The target was a thioredoxin-like fold domain-containing protein from Arcobacteraceae. Its site consisted of a loop and an adjoining helix, approached by a 116-residue nanobody.

Target sequence: MNDIKSNNNLKALLTNEYQVKIIDTMQNDVPSFLPFEGTVPAIFITNNDRFIGDSLKGYIPSNELMRYLIDIKKYLNENDKRTYYVF

Starting nanobody sequence: EVQLVESGGGLVQAGGSLGLSCSASGLSFGPFSMGWYRQAPGKQREFVARITRLGYTNYADTVKGRFTISRDNAKNTVYLQMNSLKPEDTAVYYCSSTDLYNERYWGQGTLVTVSS

Structure prediction before any mutation:
Amino acid sequence: MNDIKSNNNLKALLTNEYQVKIIDTMQNDVPSFLPFEGTVPAIFITNNDRFIGDSLKGYIPSNELMRYLIDIKKYLNENDKRTYYVF
Amino acid sequence: EVQLVESGGGLVQAGGSLGLSCSASGLSFGPFSMGWYRQAPGKQREFVARITRLGYTNYADTVKGRFTISRDNAKNTVYLQMNSLKPEDTAVYYCSSTDLYNERYWGQGTLVTVSS
């Protein structure tokens, strides 16, 4: 498995399908609808500003994360606002 | 209809081992977070262990090193292997699962009794 290729595919998926927000807790308030517990790195997915799925904590290989994001997208409506939060 | 069905509870001697399982059905997108909570007589329900859909785990401090949670996503089933059991582990153990929108569902519980 080519991790560089998987990383580029992940970037393309995020760019095309999600609004991406990078949160630096030293500079930004944590949105109240996210179950952030203070541990970084952490990834949260929202649909129409509602937290969905799992809290994804720690390092996750790019191919596993991409498979998860594709899996979640199957259950959502095309017009829904999907946001990818990374802390 | 969402159903969580636990099995594996029973009576075991202190120092012994016991395995629990829980199968989830009726969740449109399959279970996301799955886990175990327990409630001893006269006490509040407490967290035991949790496992995410990708397989990342968390444990209560009181069970770390003794209990192991795992899951089989093809079967929508979560397992709890309990080793080095103590009388303090005596409780009704409840399976828990969340759906895509983090609504939490509970099983009816299975009794684990650890005798000294």
């Amino acid at each position: 498995m080519n991790d560089i290729k998987s990383n580029n595919n992940l970037k393309a998926l995020l760019t095309n399908e999600y609004q991406v927000k990078i949160i630096d807790t030293m500079q930004n308030d944590v949105p109240s609808f996210l179950p952030f517990e203070g541990t970084v790195p952490a990834i949260f997915i929202t649909n129409n500003d509602r937290f969905i799925g799992d809290s994804l904590k720690g390092y996750i290989p790019s191919n596993e994360l991409m498979r998860y994001l594709i899996d979640i997208k199957k259950y959502l409506n095309e017009n829904d606002k999907r946001t990818y939060y990374v802390f | 209809e969402v159903q969580l069905v636990e099995s594996g509870g029973g009576l075991v001697q202190a120092g012994g081992s016991l395995g629990l399982s829980c199968s989830a059905s009726g969740l449109s997108f399959g279970p996301f977070s799955m886990g175990w909570y327990r409630q001893a007589p006269g006490k509040q329900r407490e967290f035991v262990a949790r496992i995410t859909r990708l397989g990342y785990t968390n444990y209560a401090d009181t069970v770390k090193g003794r209990f192991t949670i795992s899951r089989d996503n093809a079967k929508n089933t979560v397992y709890l292997q309990m080793n080095s059991l103590k009388p303090e582990d005596t409780a009704v153990y409840y399976c828990s699962s969340t759906d895509l929108y983090n609504e939490r569902y509970w099983g009816q519980g299975t009794l684990v009794t650890v005798s000294s």

The target's loop contributed R50 through K57 and nearby I60, while the helix presented E64, Y68, D71, I72 and Y75, with N47 and L76 alongside. Numbering ran sequentially along each chain rather than by an antibody scheme, and all changes were in the nanobody. All structures were modelled, and their effects on binding were predicted rather than measured. The starting design served as the first lead.

Relative to that design, L to S at position 100 made the predicted interaction much weaker. In CDR3, the leucine had rested against target I52 and formed a backbone hydrogen bond with target G53. The serine candidate could not be placed reliably. Serine retains the backbone groups, so the loss of nonpolar bulk was the likely cause.

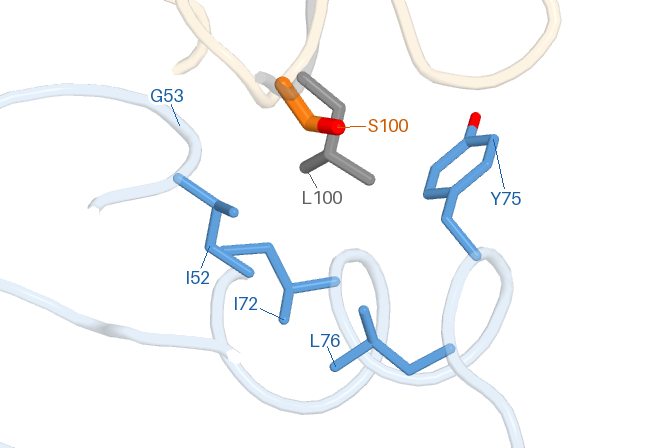
L to S at position 100 is shown near target I52, G53, I72, Y75 and L76, with the old side chain gray, the new one orange and the target blue. These views use one predicted model apiece and draw its polar contacts as dashes; only those that persist from model to model count as bonds in the text.

For F to I at position 32 together with Y to G at position 101, predicted binding went down. Binder F32, in CDR1, had bridged the target's loop (G53, D54) and helix (Y68, I72), while binder Y101 had lain against target R50 and I52. No dependable binding arrangement emerged without these aromatic rings, and their separate contributions could not be resolved.

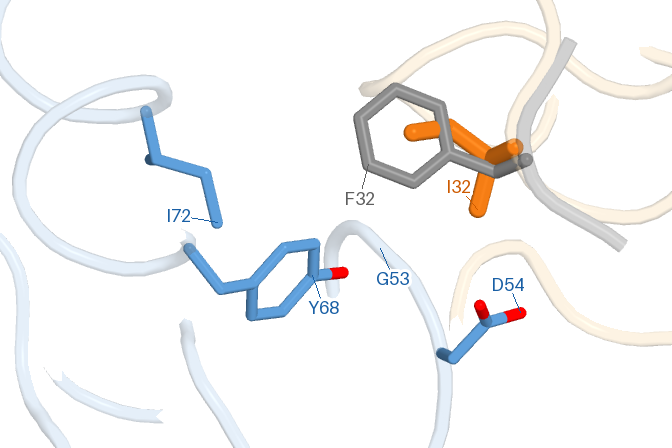
F to I at position 32 is shown with target G53, D54, Y68 and I72.

Predicted affinity improved after S to T at position 28 and Y to R at position 56, and this candidate became the current lead. In CDR2, the tyrosine's contact with target I60 gave way to arginine hydrogen bonds with the backbone of target K57 and Y59, a role suited to a long hydrogen-bond donor. The threonine only grazed target Y75, where serine had made no steady contact. Binder F32 and L100 also reached Y75. Neither change was tested alone.

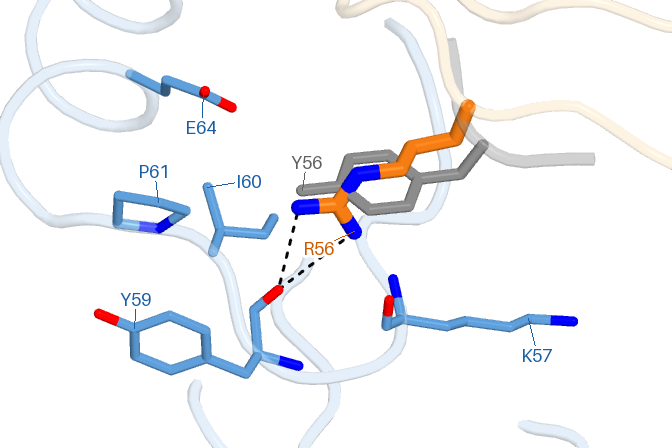
Y to R at position 56 is shown with target K57, Y59, I60, P61 and E64.

F to I at position 29 and N to Q at position 102, placed in the current lead, shifted predicted binding very unfavorably. Binder F29 had leaned on target Y75, and binder N102 on target F51. The candidate's placement was uncertain, so either the lost ring or the longer amide side chain could have been responsible.

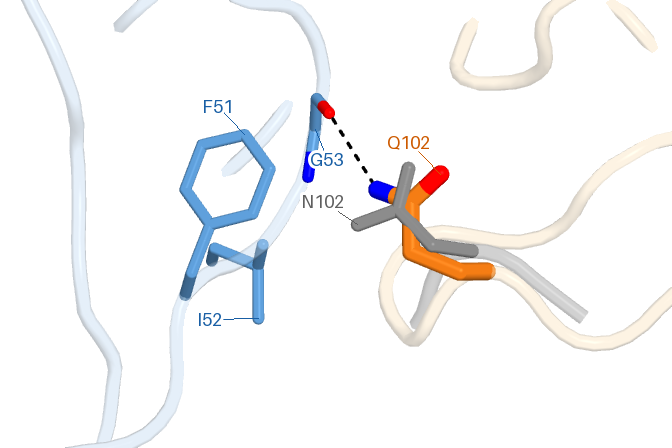
N to Q at position 102 is shown with target F51, I52 and G53.

Relative to the current lead, L to Y at position 100 weakened the predicted interaction. Tyrosine kept the backbone bond to target G53 and the contacts with I52 and Y75, but lost I72. Binder F32 also parted from target Y68 and Y75, and binder L54 from target I60. Together with the serine result, this suggested a space that suited leucine's size and shape, where a larger ring disturbed its neighbors.

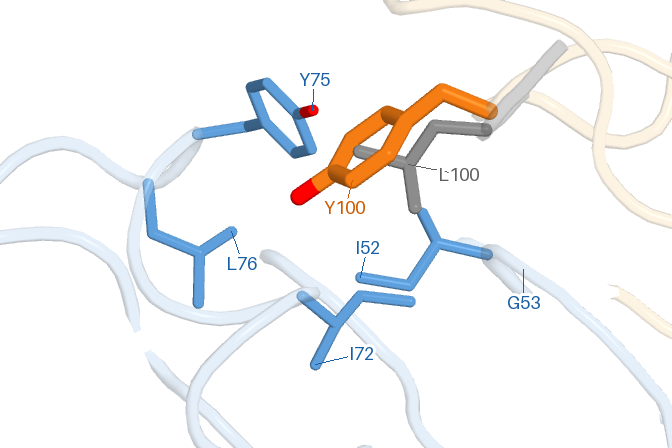
L to Y at position 100 is shown with target I52, G53, I72, Y75 and L76.

With F to K at position 29, predicted binding went up, and the lysine was carried forward. It preserved the phenylalanine's contact with target Y75 and added a hydrogen bond to that residue's backbone. Lysine's hydrocarbon stem can lie along a ring while its amino group reaches a carbonyl, which plausibly explained the gain. Elsewhere, binder N102 regained a hydrogen bond to the backbone of target G53, while binder R56 lost its bond to target K57.

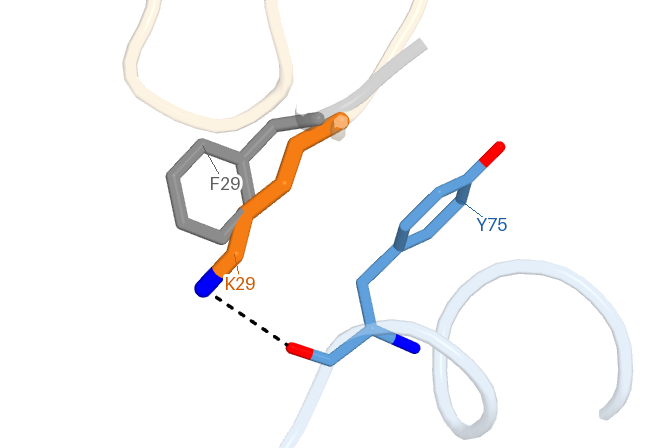
F to K at position 29 is shown with target Y75.

Predicted affinity was reduced after G to P at position 30. Proline pressed against target Y75, which glycine had only brushed, but binder F32 and R53 both lost their contacts with that tyrosine. The rigid residue may have reshaped CDR1 or crowded Y75, costing more than it added.

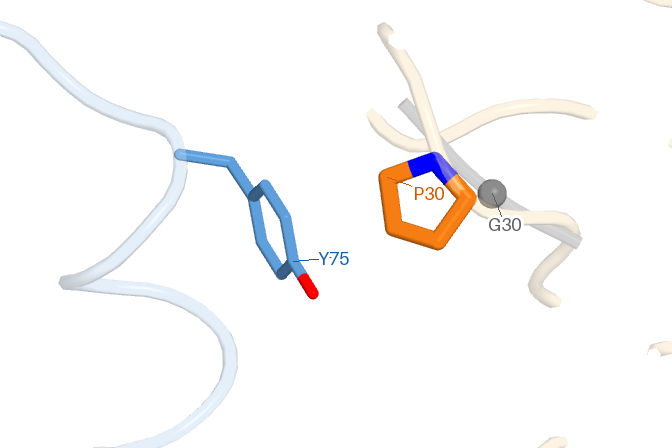
G to P at position 30 is shown with target Y75.

R to L at position 53 left predicted binding about where it was, and the current lead was retained. The CDR2 arginine had formed a salt bridge with target D71 and had both touched and hydrogen-bonded to target Y75. Leucine gave these up, kept the backbone bond to target D54 and settled against target Y68, while binder S33 gained a hydrogen bond to D54. The new contacts may have offset the losses, and the salt bridge appeared dispensable.

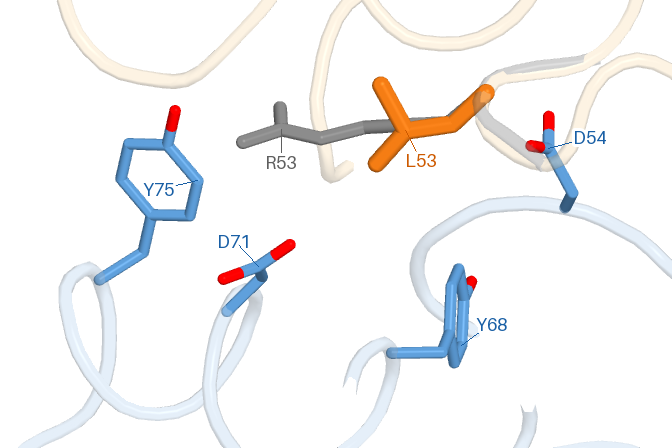
R to L at position 53 is shown with target D54, Y68, D71 and Y75.

Compared with the current lead, F to P at position 32 with E to W at position 103 made the predicted interaction far weaker. Neither new residue held a steady contact, so the phenylalanine's bridge from loop to helix and the glutamate's salt bridge with target R50 both disappeared. Binder S33 also lost its backbone bond to target D54, and binder K29 and R53 lost some of their hold on the helix. New contacts from binder P31 and R53 did not compensate. The pattern suggested a distorted CDR1, although proline's effect was not isolated.

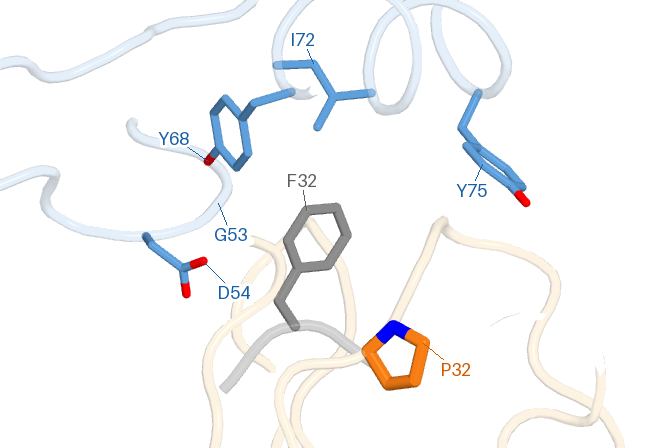
F to P at position 32 is shown with target G53, D54, Y68, I72 and Y75.

For T to I at position 28, predicted binding was essentially flat, and threonine stayed. Both residues only skimmed target Y75, so the added hydrophobicity apparently had little surface to act on.

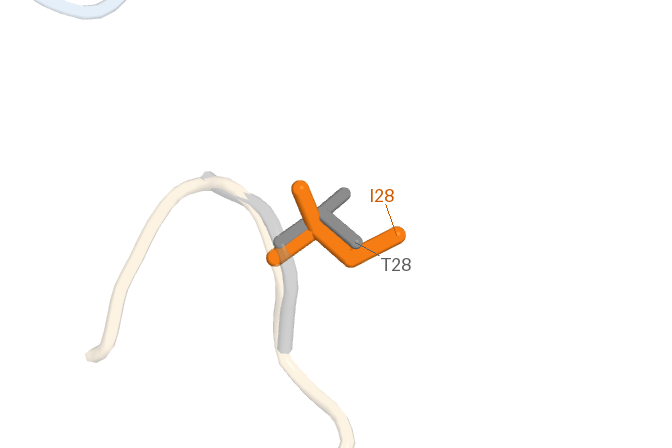
T to I at position 28 is shown, with no target residue close enough to be drawn.

Predicted affinity was also about unchanged after S to A at position 33, and serine was kept. This CDR1 residue bonded to target D54 through its backbone, which alanine did equally well. The hydroxyl therefore seemed to contribute little.

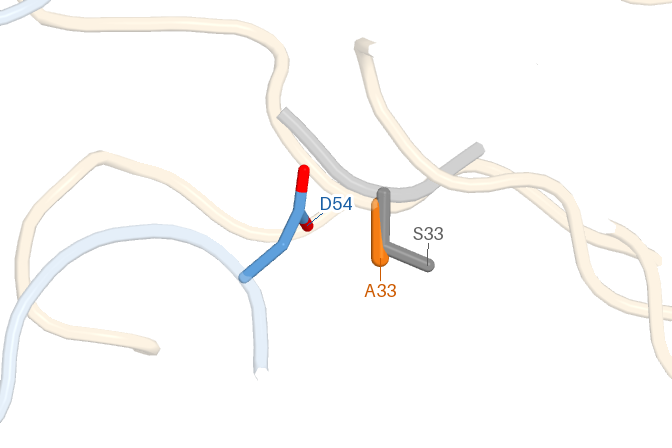
S to A at position 33 is shown with target D54.

K to F at position 29 and L to I at position 54, introduced together, moved predicted binding sharply downward. Phenylalanine still met target Y75 but could not hydrogen-bond to its backbone. In CDR2, isoleucine kept leucine's contacts with target I60 and Y68 and added target L56. Binder F32 and R53 no longer lay against Y75, and binder R56 traded a salt bridge with target E64 for a bond to the backbone of K57. Reversing the earlier lysine gain probably contributed, but isoleucine's share remained unknown.

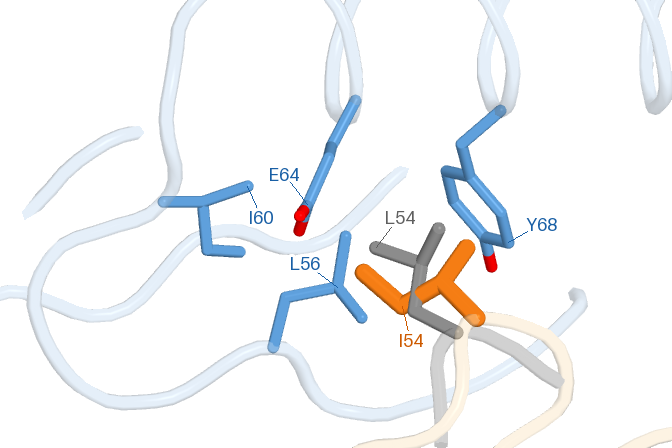
L to I at position 54 is shown with target L56, I60, E64 and Y68.

Relative to the current lead, Y to G at position 101, this time alone, greatly weakened the predicted interaction. The tyrosine had covered target R50 and I52 and bonded to R50 through its backbone, whereas the glycine candidate had no reliable placement. Glycine removed the ring and probably loosened CDR3, and either effect could have undermined the grip on the target's loop.

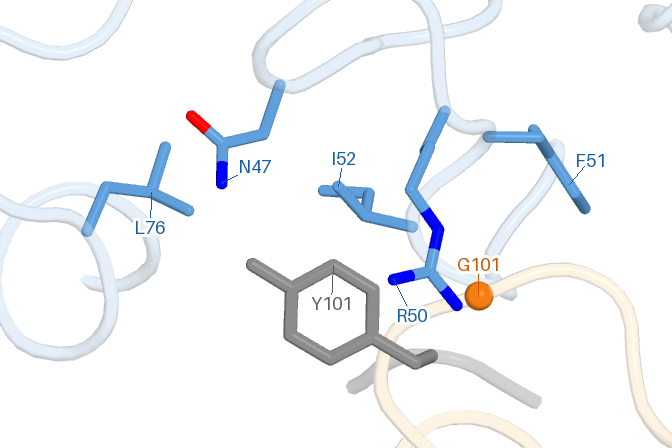
Y to G at position 101 is shown with target N47, R50, F51, I52 and L76.

With T to F at position 52, predicted binding rose, giving a new current lead. Both residues lay against target D54, although the ring offered a broader surface. Binder R53 shifted its nonpolar contact from target Y75 to Y68. Binder R56 lost its bonds to target Y59 and E64, bonded instead to the backbone of S55 and approached the like-charged K57. These mixed rearrangements did not clearly explain the gain.

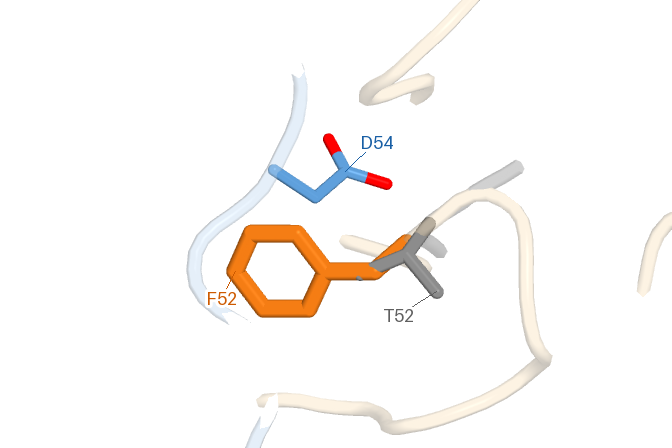
T to F at position 52 is shown with target D54.

Predicted affinity was greatly reduced after G to R at position 30 combined with L to A at position 100. The glycine had sat at the edge of target Y75, and the leucine had contacted target I52 and Y75 while bonding to G53. The candidate could not be positioned with confidence. Shrinking position 100 echoed the serine result, but a bulky residue at position 30 may also have interfered.

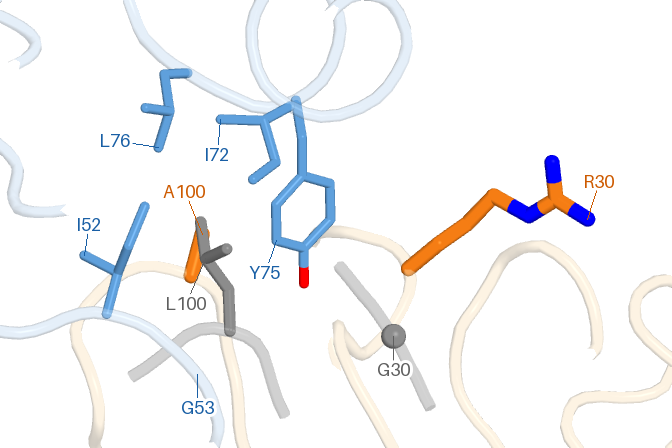
L to A at position 100 and G to R at position 30 are shown with target I52, G53, I72, Y75 and L76.

F to L at position 32 and R to K at position 56, placed in the current lead, shifted predicted binding strongly for the worse. Leucine still touched target G53 and D54 but no longer reached Y68, I72 or Y75 on the helix. Lysine made no steady contact, losing arginine's hold on target S55 and K57. Binder K29 no longer lay against target Y75, and binder S33 lost its bond to target D54. New contacts from binder L100 to target I72 and from binder Y101 to target N47 did not compensate. The loss could not be assigned to either change alone.

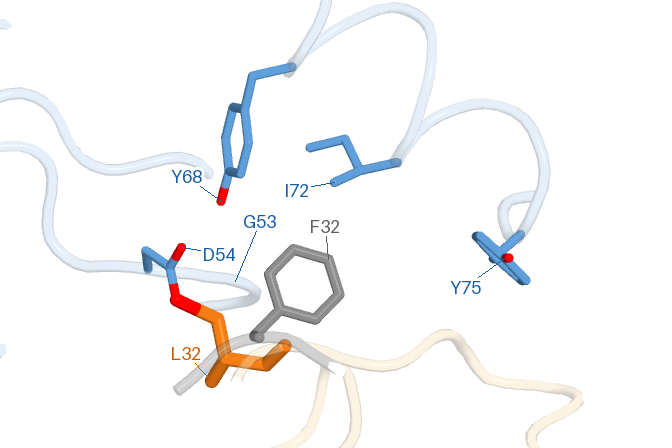
F to L at position 32 is shown with target G53, D54, Y68, I72 and Y75.

The best design overall carried S to T at position 28, F to K at position 29, T to F at position 52 and Y to R at position 56. It was predicted to bind far better than the starting design, and its interface was modelled with confidence.

Final nanobody sequence: EVQLVESGGGLVQAGGSLGLSCSASGLTKGPFSMGWYRQAPGKQREFVARIFRLGRTNYADTVKGRFTISRDNAKNTVYLQMNSLKPEDTAVYYCSSTDLYNERYWGQGTLVTVSS

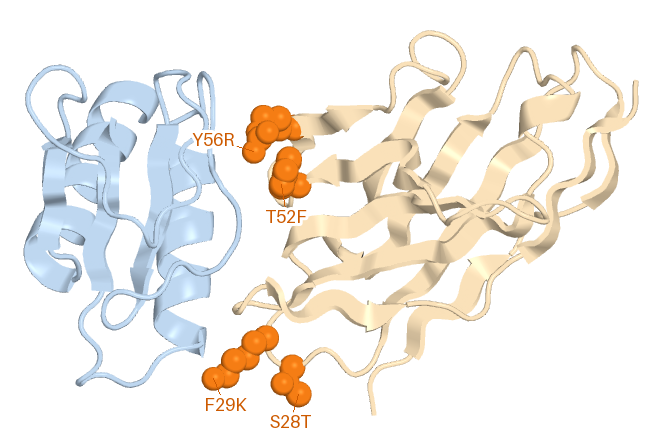
The final complex is shown with the target pale blue, the binder pale orange and the side chains that differ from the start as orange spheres.

Taken together, the predictions favored a binder that spanned the target's loop and helix, pairing nonpolar contacts with backbone hydrogen bonds around target G53 and D54. In CDR3, they favored a medium-sized hydrophobic leucine at position 100, between target I52 and Y75, and a tyrosine at position 101 over target R50 and I52. They also favored lysine at position 29, reaching the backbone of target Y75, and an aromatic ring at position 52 beside target D54. Evidence for keeping binder F32, L54, R56 and N102 came only from paired changes, although F32 had the broadest reach across the site. Positions 28, 33 and 53 tolerated the substitutions tested. The predictions argued against a small polar residue or a large ring at position 100, glycine at position 101 and proline at position 30, and against adding a local contact at the expense of neighboring ones.